# Fitting a helical minibinder to ribosomal protein uL18

A helix lying across β-strands has to cover exposed nonpolar side chains while finding partners for the polar groups it takes out of water. That was the problem at this site on large ribosomal subunit protein uL18 from Candidatus Daviesbacteria, where aromatic rings sit among hydroxyls, amides and charged loops. All structures and binding effects described here were predicted by computation, and none was measured.

Target sequence: MKIRKRIVGTEKSPRLSVFRSSKHIYAQIIDDSQGKTLVSVSDLTISGKKTEKAYAVGKKLAEKAVKKKITEVIFDRGGFLYHGRITELAKGAREGGLKF

Starting 93-residue binder: SQIKLLAETVDEIMASLSSLGGYQRVFLRAVGEIMDRLDSGESLESAVESIIKKMKRVIRRLKRRGASQEIIDKGRDFRRRLKRLLDRVRASQ

The predicted pose of the binder on its target:
């Protein structure tokens, strides 16, 4: 299966999963032991340039996660290169309180 | 607004798909296409209706290629969520 990922999160270090389209980005934090999304954020209601929205998605995701006592995650870039919007999302998530 | 309806539906879809591992991307790509088409000026009704039809074919292909029943059931649930969104969009017009 060509789209499977090998990165697996746990309850103590859940997986920060990122997906992007040409114009949009969204992210979630997943407890893979239960197959359960703990938090999620999309950029549909966020204004700005693509990179600004990616940063905001990351920061908002982190703020929601910290409220749920989630501070340590495993970053899963989902096969996307670690540059551009993906790095901006990661920057926002770290500044919002997530460690990875 | 229609963007709020879409955002709510996307949240539900992301939560529903979290157990699918790599297959999650198949369905998230379809969501991304809806959002991109909306930004390009296409109506939400048209984009969602088109993706509902496309996903029927995608699910049929997944089944033919041996995807598990869980994946097939999640794909059908994905289409049901899009159909509910379509109904709400039509009702708002």
């Amino acid at each position: 299966m060509k789209i499977r990922k090998r990165i697996v999160g746990t309850e103590k270090s859940p997986r920060l999963s990122v997906f992007r389209s040409s114009k949009h980005i969204y992210a979630q934090i997943i407890d893979d032991s239960q197959g359960k999304t703990l938090v999620s954020v999309s950029d549909l209601t966020i204004s700005g340039k693509k990179t600004e929205k990616a940063y905001a998605v990351g920061k908002k995701l982190a703020e929601k996660a910290v409220k749920k006592k989630i501070t340590e995650v495993i970053f899963d870039r989902g096969g996307f290169l670690y540059h551009g919007r993906i790095t901006e999302l990661a920057k926002g998530a770290r500044e919002g309180g997530l460690k990875f | 607004s229609q963007i709020k309806l879409l955002a709510e539906t996307v949240d539900e879809i992301m939560a529903s798909l979290s157990s699918l591992g790599g297959y999650q991307r198949v369905f998230l790509r379809a969501v991304g296409e809806i959002m991109d088409r909306l930004d390009s000026g296409e109506s939400l009704e048209s984009a969602v209706e088109s993706i509902i039809k496309k996903m029927k074919r995608v699910i049929r292909r997944l089944k033919r290629r041996g995807a598990s029943q869980e994946i097939i059931d999640k794909g059908r649930d994905f289409r049901r969520r899009l159909k509910r969104l379509l109904d709400r969009v039509r009702a708002s017009q």

The binder's first helix ran past target Leu44 and Ser40, while its second crossed target Phe19 and Tyr26 and reached the loop bearing Lys23 and His24. Each design was made from, and compared with, the best one so far, called the reference. All changes were in the binder.

## Arg25Lys and Asp39Glu

As a result of Arg25Lys and Asp39Glu, predicted affinity decreased sharply. In the second helix, Arg25 had rested on target Phe19 and hydrogen-bonded to the backbone of target Gly78, while Asp39 had engaged target Lys23 and His24. The variant could not be placed reliably. Both charges were conserved, so shape or reach probably mattered at one or both positions.

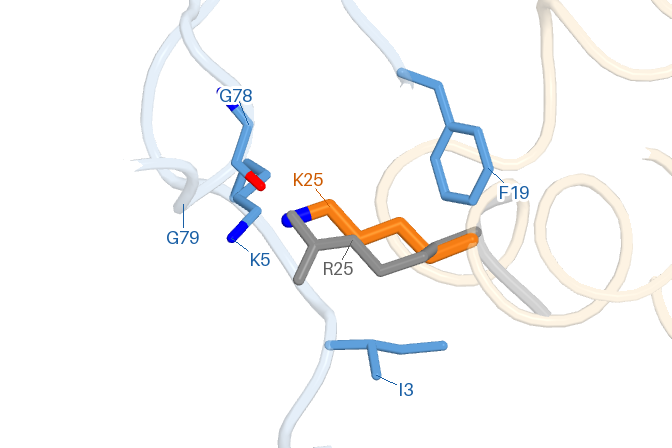
Arg25Lys overlaid on the reference pose near target Phe19 and Gly78, with the old side chain gray, the new one orange and target residues blue. Throughout, dashed lines are the polar contacts of just the one model drawn; the text goes by what most predictions agree on, which may be fewer bonds.

## Asp11Arg and Met14Asp

Where Asp11Arg and Met14Asp were made, modelled affinity fell steeply. In the first helix, Asp11 had only grazed target Ser40, but Met14 had nestled against target Tyr26, Gln28 and Ser40. No dependable pose emerged. Burying a carboxylate in place of methionine is a plausible cause, though the arginine may have contributed.

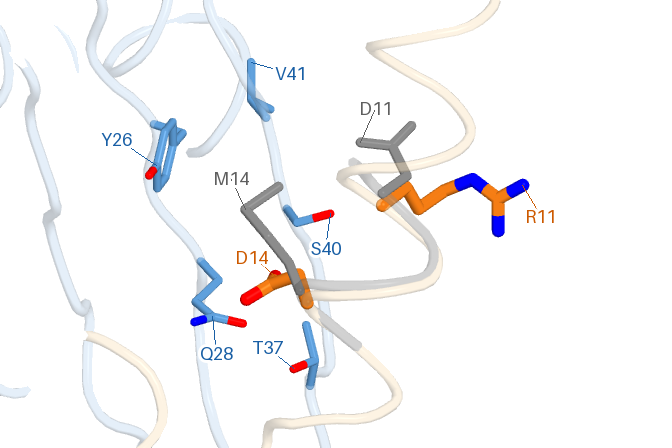
Met14Asp and Asp11Arg overlaid on the reference pose near target Tyr26, Gln28 and Ser40.

## Val10His

In the model, Val10His appeared to leave the binder worse at binding the target. This first-helix valine had lightly touched target Leu44, and with histidine the binding geometry became uncertain. A larger, polar ring may fit poorly beside that leucine.

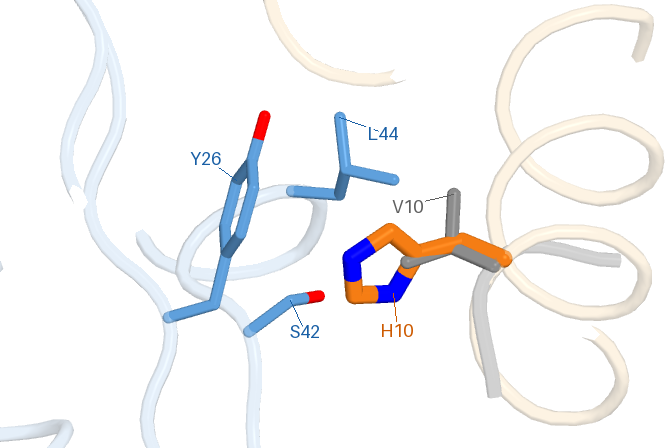
Val10His beside target Tyr26, Ser42 and Leu44.

## Leu28Val and Gly32Arg

The predicted effect of Leu28Val with Gly32Arg was strongly unfavorable for binding. In the second helix, Leu28 had covered target Phe19 and Tyr26, while Gly32 had skimmed target Ser21 and Tyr26. No convincing complex was found. Valine may have been too short, arginine too bulky, or both.

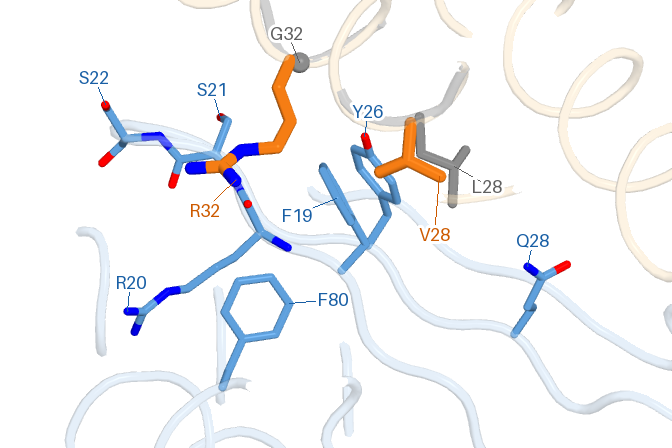
Leu28Val and Gly32Arg overlaid on the reference pose near target Phe19, Ser21 and Tyr26.

## Asp11Glu

With Asp11Glu, predicted affinity held. Glutamate brushed target Ser40 just as aspartate had, so the extra methylene apparently added little. Elsewhere, binder Arg25 lost its packing against target Phe19. The change was not kept.

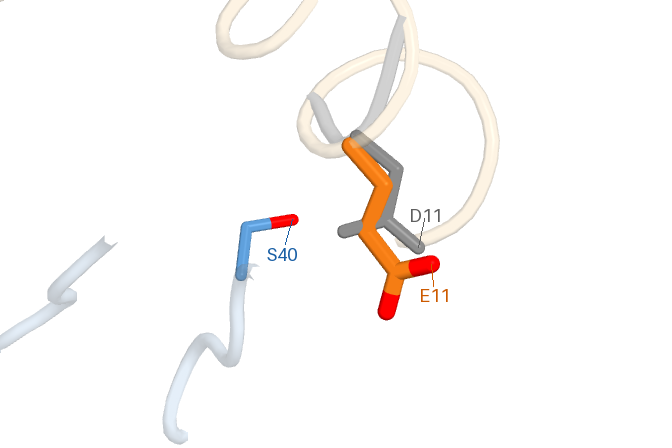
Asp11Glu beside target Ser40.

## Gln24Met

Where Gln24Met was made, computed affinity dropped. Gln24, in the second helix, had hydrogen-bonded to target Gln28, and a thioether is a poor substitute for an amide in that role. This may explain the loss, although the variant's pose was uncertain. The starting design remained the reference.

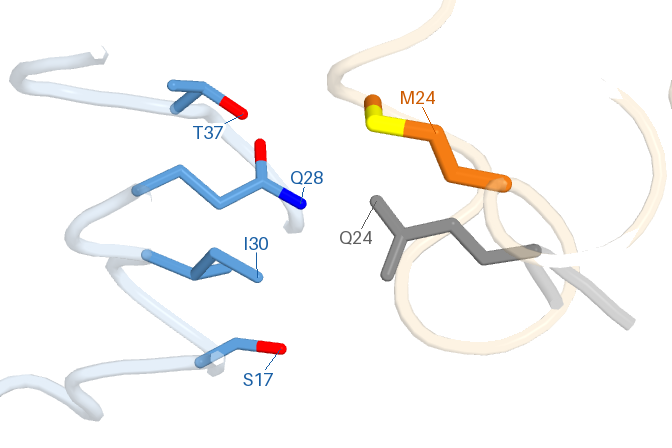
Gln24Met near target Ser17, Gln28 and Ile30.

## Ser18Gly and Gly32Asp

In the model, Ser18Gly with Gly32Asp appeared to make the binder better at binding, and this design became the reference. In the binder's loop, Ser18 had touched target Ile30 and hydrogen-bonded to the backbone of target Gly35; glycine instead made a backbone hydrogen bond with target Thr37. Binder Asp32 hydrogen-bonded to target Ser21 and Tyr26, which glycine had scarcely reached. A carboxylate suits such hydroxyl donors, but neither change was tested alone.

The surroundings adjusted too. Binder Met14 gained a backbone hydrogen bond with target Gln28, Val31 met target Tyr26, and Asp39 formed a salt bridge with target Lys23. Binder Leu6 left target Leu44, while target Tyr26 lost its packing with binder Met35 and its backbone hydrogen bond with binder Leu28.

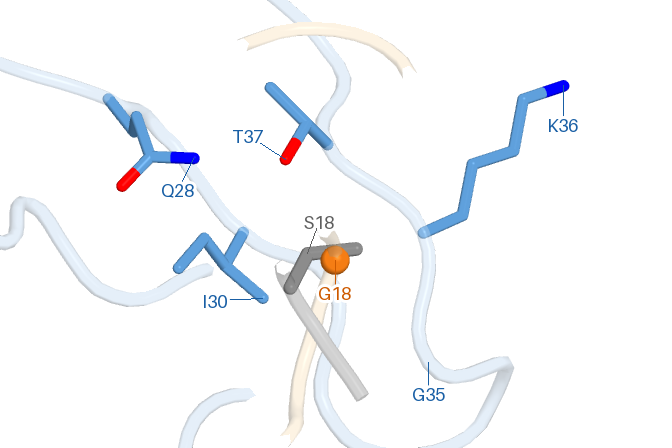
Ser18Gly near target Ile30, Gly35 and Thr37.

## Leu28Met

The computed effect of Leu28Met was unfavorable for binding. Methionine lay against target Phe19 and Tyr26 as leucine had, but binder Met14 lost its backbone hydrogen bond with target Gln28. The cost in this background may therefore have been indirect.

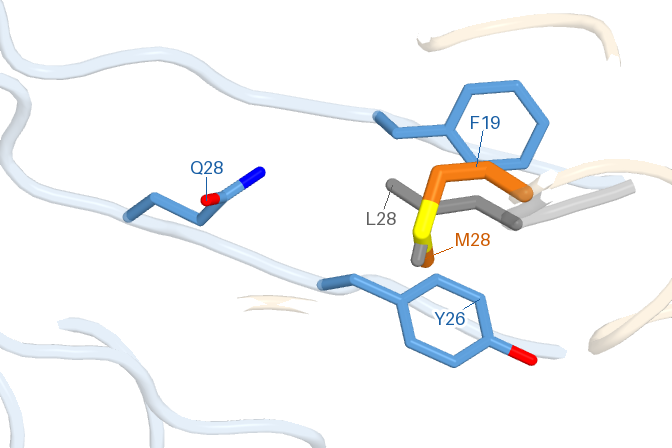
Leu28Met with target Phe19, Tyr26 and Gln28.

## Arg25Tyr and Leu28Glu

As a result of Arg25Tyr and Leu28Glu, expected affinity decreased greatly, and the reference stood. Both original residues had leaned on target Phe19, and the variant had no trustworthy pose. Glutamate would bring charge onto an aromatic patch, and tyrosine might not reproduce arginine's bond to the target Gly78 backbone.

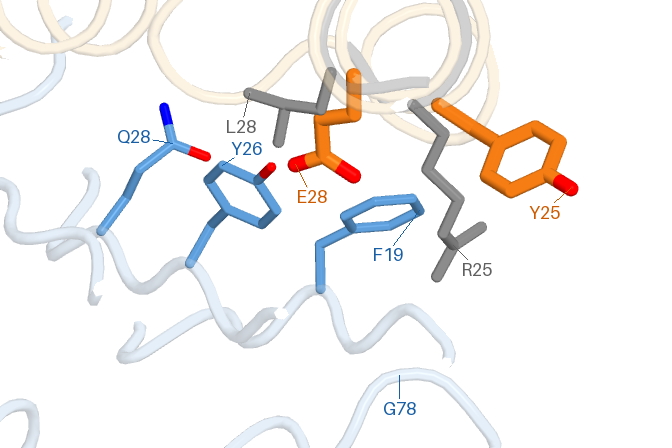
Leu28Glu and Arg25Tyr overlaid on the reference pose near target Phe19, Tyr26 and Gly78.

## Ala15Met

Where Ala15Met was made, predicted affinity climbed, and the change was carried forward. This first-helix alanine had hardly reached target Thr37 and Ser40, whereas methionine lay along the target strand at Thr37, Leu38 and Val39. Its long, flexible side chain probably helped by covering surface that a methyl group left open. Binder Asp11 also gained a hydrogen bond to target Ser40.

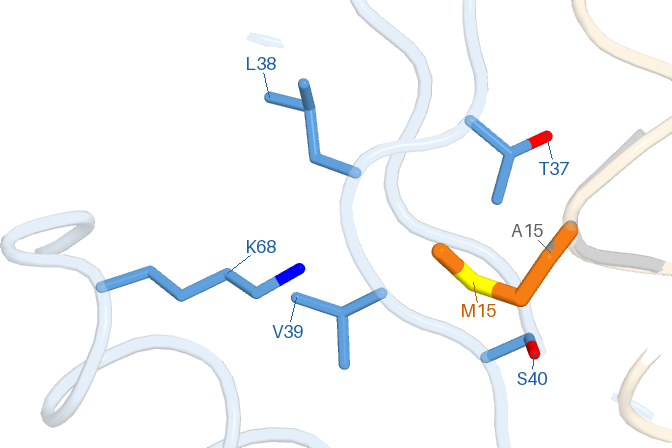
Ala15Met beside target Thr37, Leu38 and Val39.

## Ala7Gln and Leu17Tyr

In the model, Ala7Gln with Leu17Tyr left the binder much worse at binding. Both first-helix positions had been marginal, Ala7 near target Leu44 and Thr45, and Leu17 near target Gln28 and Thr37. Gln7 hydrogen-bonded to target Ser42 and pressed against target Thr45, while Tyr17 found no lasting partner. Hydrogen bonds from binder Asp11 to target Ser40 and from binder Ser19 to target Asp32 disappeared, suggesting that the local gain came with poorer seating overall.

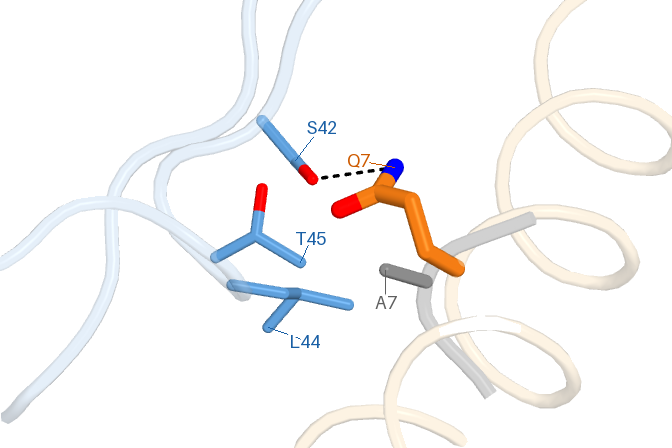
Ala7Gln near target Ser42, Leu44 and Thr45.

## Asp11Glu and Val31Ile

The predicted effect of Asp11Glu with Val31Ile was neutral for binding, and neither was kept. Position 11 traded its hydrogen bond to target Ser40 for a salt bridge with target Lys64, perhaps an even exchange. In the second helix, isoleucine sat against target Tyr26 as valine had.

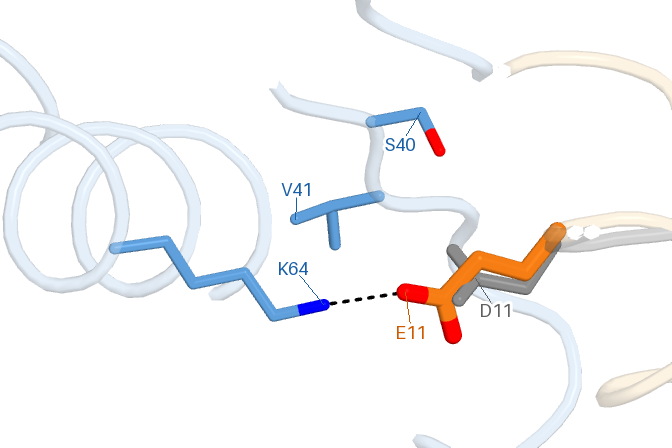
Asp11Glu with target Ser40, Val41 and Lys64.

## Leu28Met in the Met15 background

With Leu28Met made on the newer reference, computed affinity held. Leucine here had contacted only target Phe19; methionine also reached target Tyr26, and binder Asp39 added packing against target Lys23. This time binder Met14 kept its bond with target Gln28, which may explain the absence of a penalty. Leucine was retained.

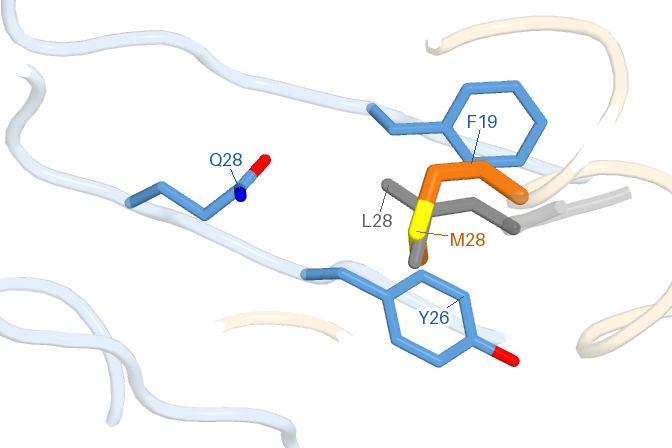
Leu28Met near target Phe19, Tyr26 and Gln28.

## Asp11Glu and Leu38Tyr

Where Asp11Glu and Leu38Tyr were made, modelled affinity was preserved. Glu11 paired with target Lys64 and held target Ser40 through a backbone hydrogen bond, but binder Asp39 lost its salt bridge with target Lys23, possibly offsetting the gain. Neither residue at second-helix position 38 engaged the target consistently. The reference was unchanged.

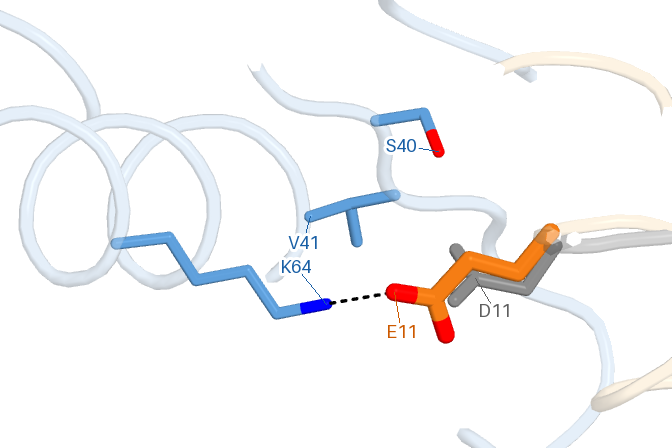
Asp11Glu near target Ser40 and Lys64.

## Lys4Glu and Asp11Glu

In the model, Lys4Glu with Asp11Glu left the binder no better or worse at binding, and neither was adopted. First-helix position 4 had no persistent target contact with either charge. Glu11 again made the backbone hydrogen bond with target Ser40 and bridged to target Lys64, a pairing that may barely repay the cost of shedding water.

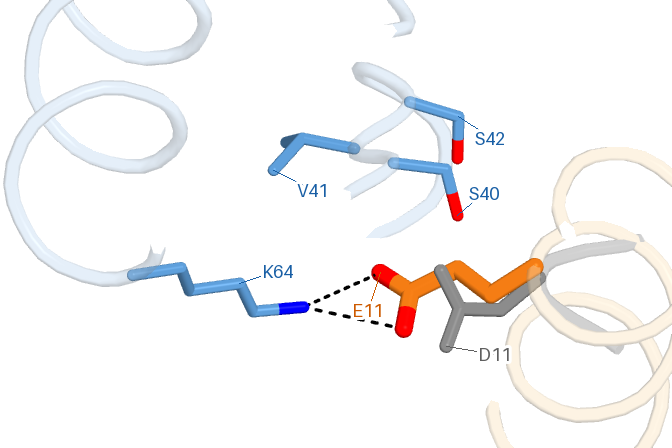
Asp11Glu with target Ser40, Ser42 and Lys64.

## Met14Pro and Asp32Asn

The computed effect of Met14Pro with Asp32Asn was highly unfavorable for binding. Binder Met14 had packed among target Tyr26, Ser40, Val41 and Ser42, with backbone hydrogen bonds to target Gln28 and Thr37, and binder Asp32 had linked target Ser21 and Tyr26. No reliable arrangement was found. Proline would sacrifice packing and distort the helix, and neutral asparagine may accept hydrogen bonds less strongly, but their shares cannot be separated.

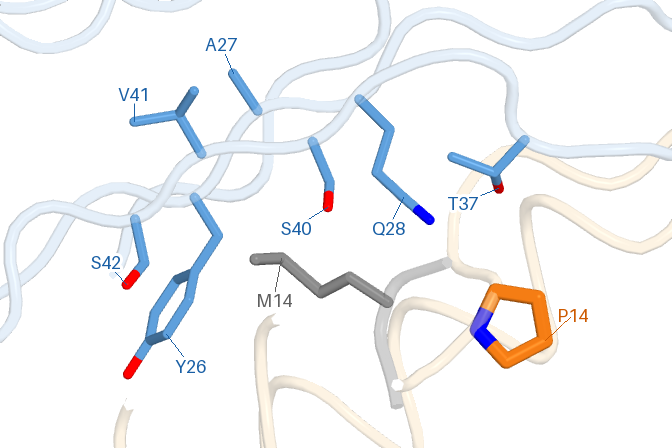
Met14Pro overlaid on the reference pose near target Tyr26, Gln28 and Ser40.

## What the target wants

The best design carried Ala15Met, Ser18Gly and Gly32Asp. It was predicted to bind far better than the start, with a confidently modelled interface.

Final sequence: SQIKLLAETVDEIMMSLGSLGGYQRVFLRAVDEIMDRLDSGESLESAVESIIKKMKRVIRRLKRRGASQEIIDKGRDFRRRLKRLLDRVRASQ

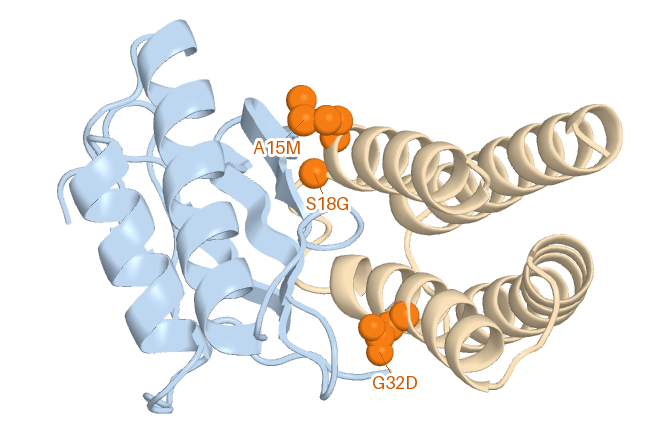
The final complex, with the target pale blue, the binder pale orange and side chains that differ from the start as orange spheres.

The predictions favored a nonpolar core: methionines at binder positions 14 and 15 along the target strands, valine at 10 against target Tyr26 and Leu44, and leucine at 28 on target Phe19, flanked by binder Arg25 and Arg29. Valine or isoleucine at 31 covered target Tyr26, and methionine at 35 met target His24 and Leu44.

Around that core they favored aspartate at binder position 32 for the hydroxyls of target Ser21 and Tyr26, together with glycine at 18 in the loop. Binder Asp39 paired with target Lys23, Ser19 bonded to target Asp32 and Gly35, and glutamine was preferred to methionine at 24. Either acid served at 11.

The predictions argued against histidine at 10 and, with the caution that paired changes require, against charge or proline at 14, short or acidic side chains at 28, arginine at 32, and replacing Arg25. New contacts brought no predicted benefit in several designs where existing polar bonds gave way.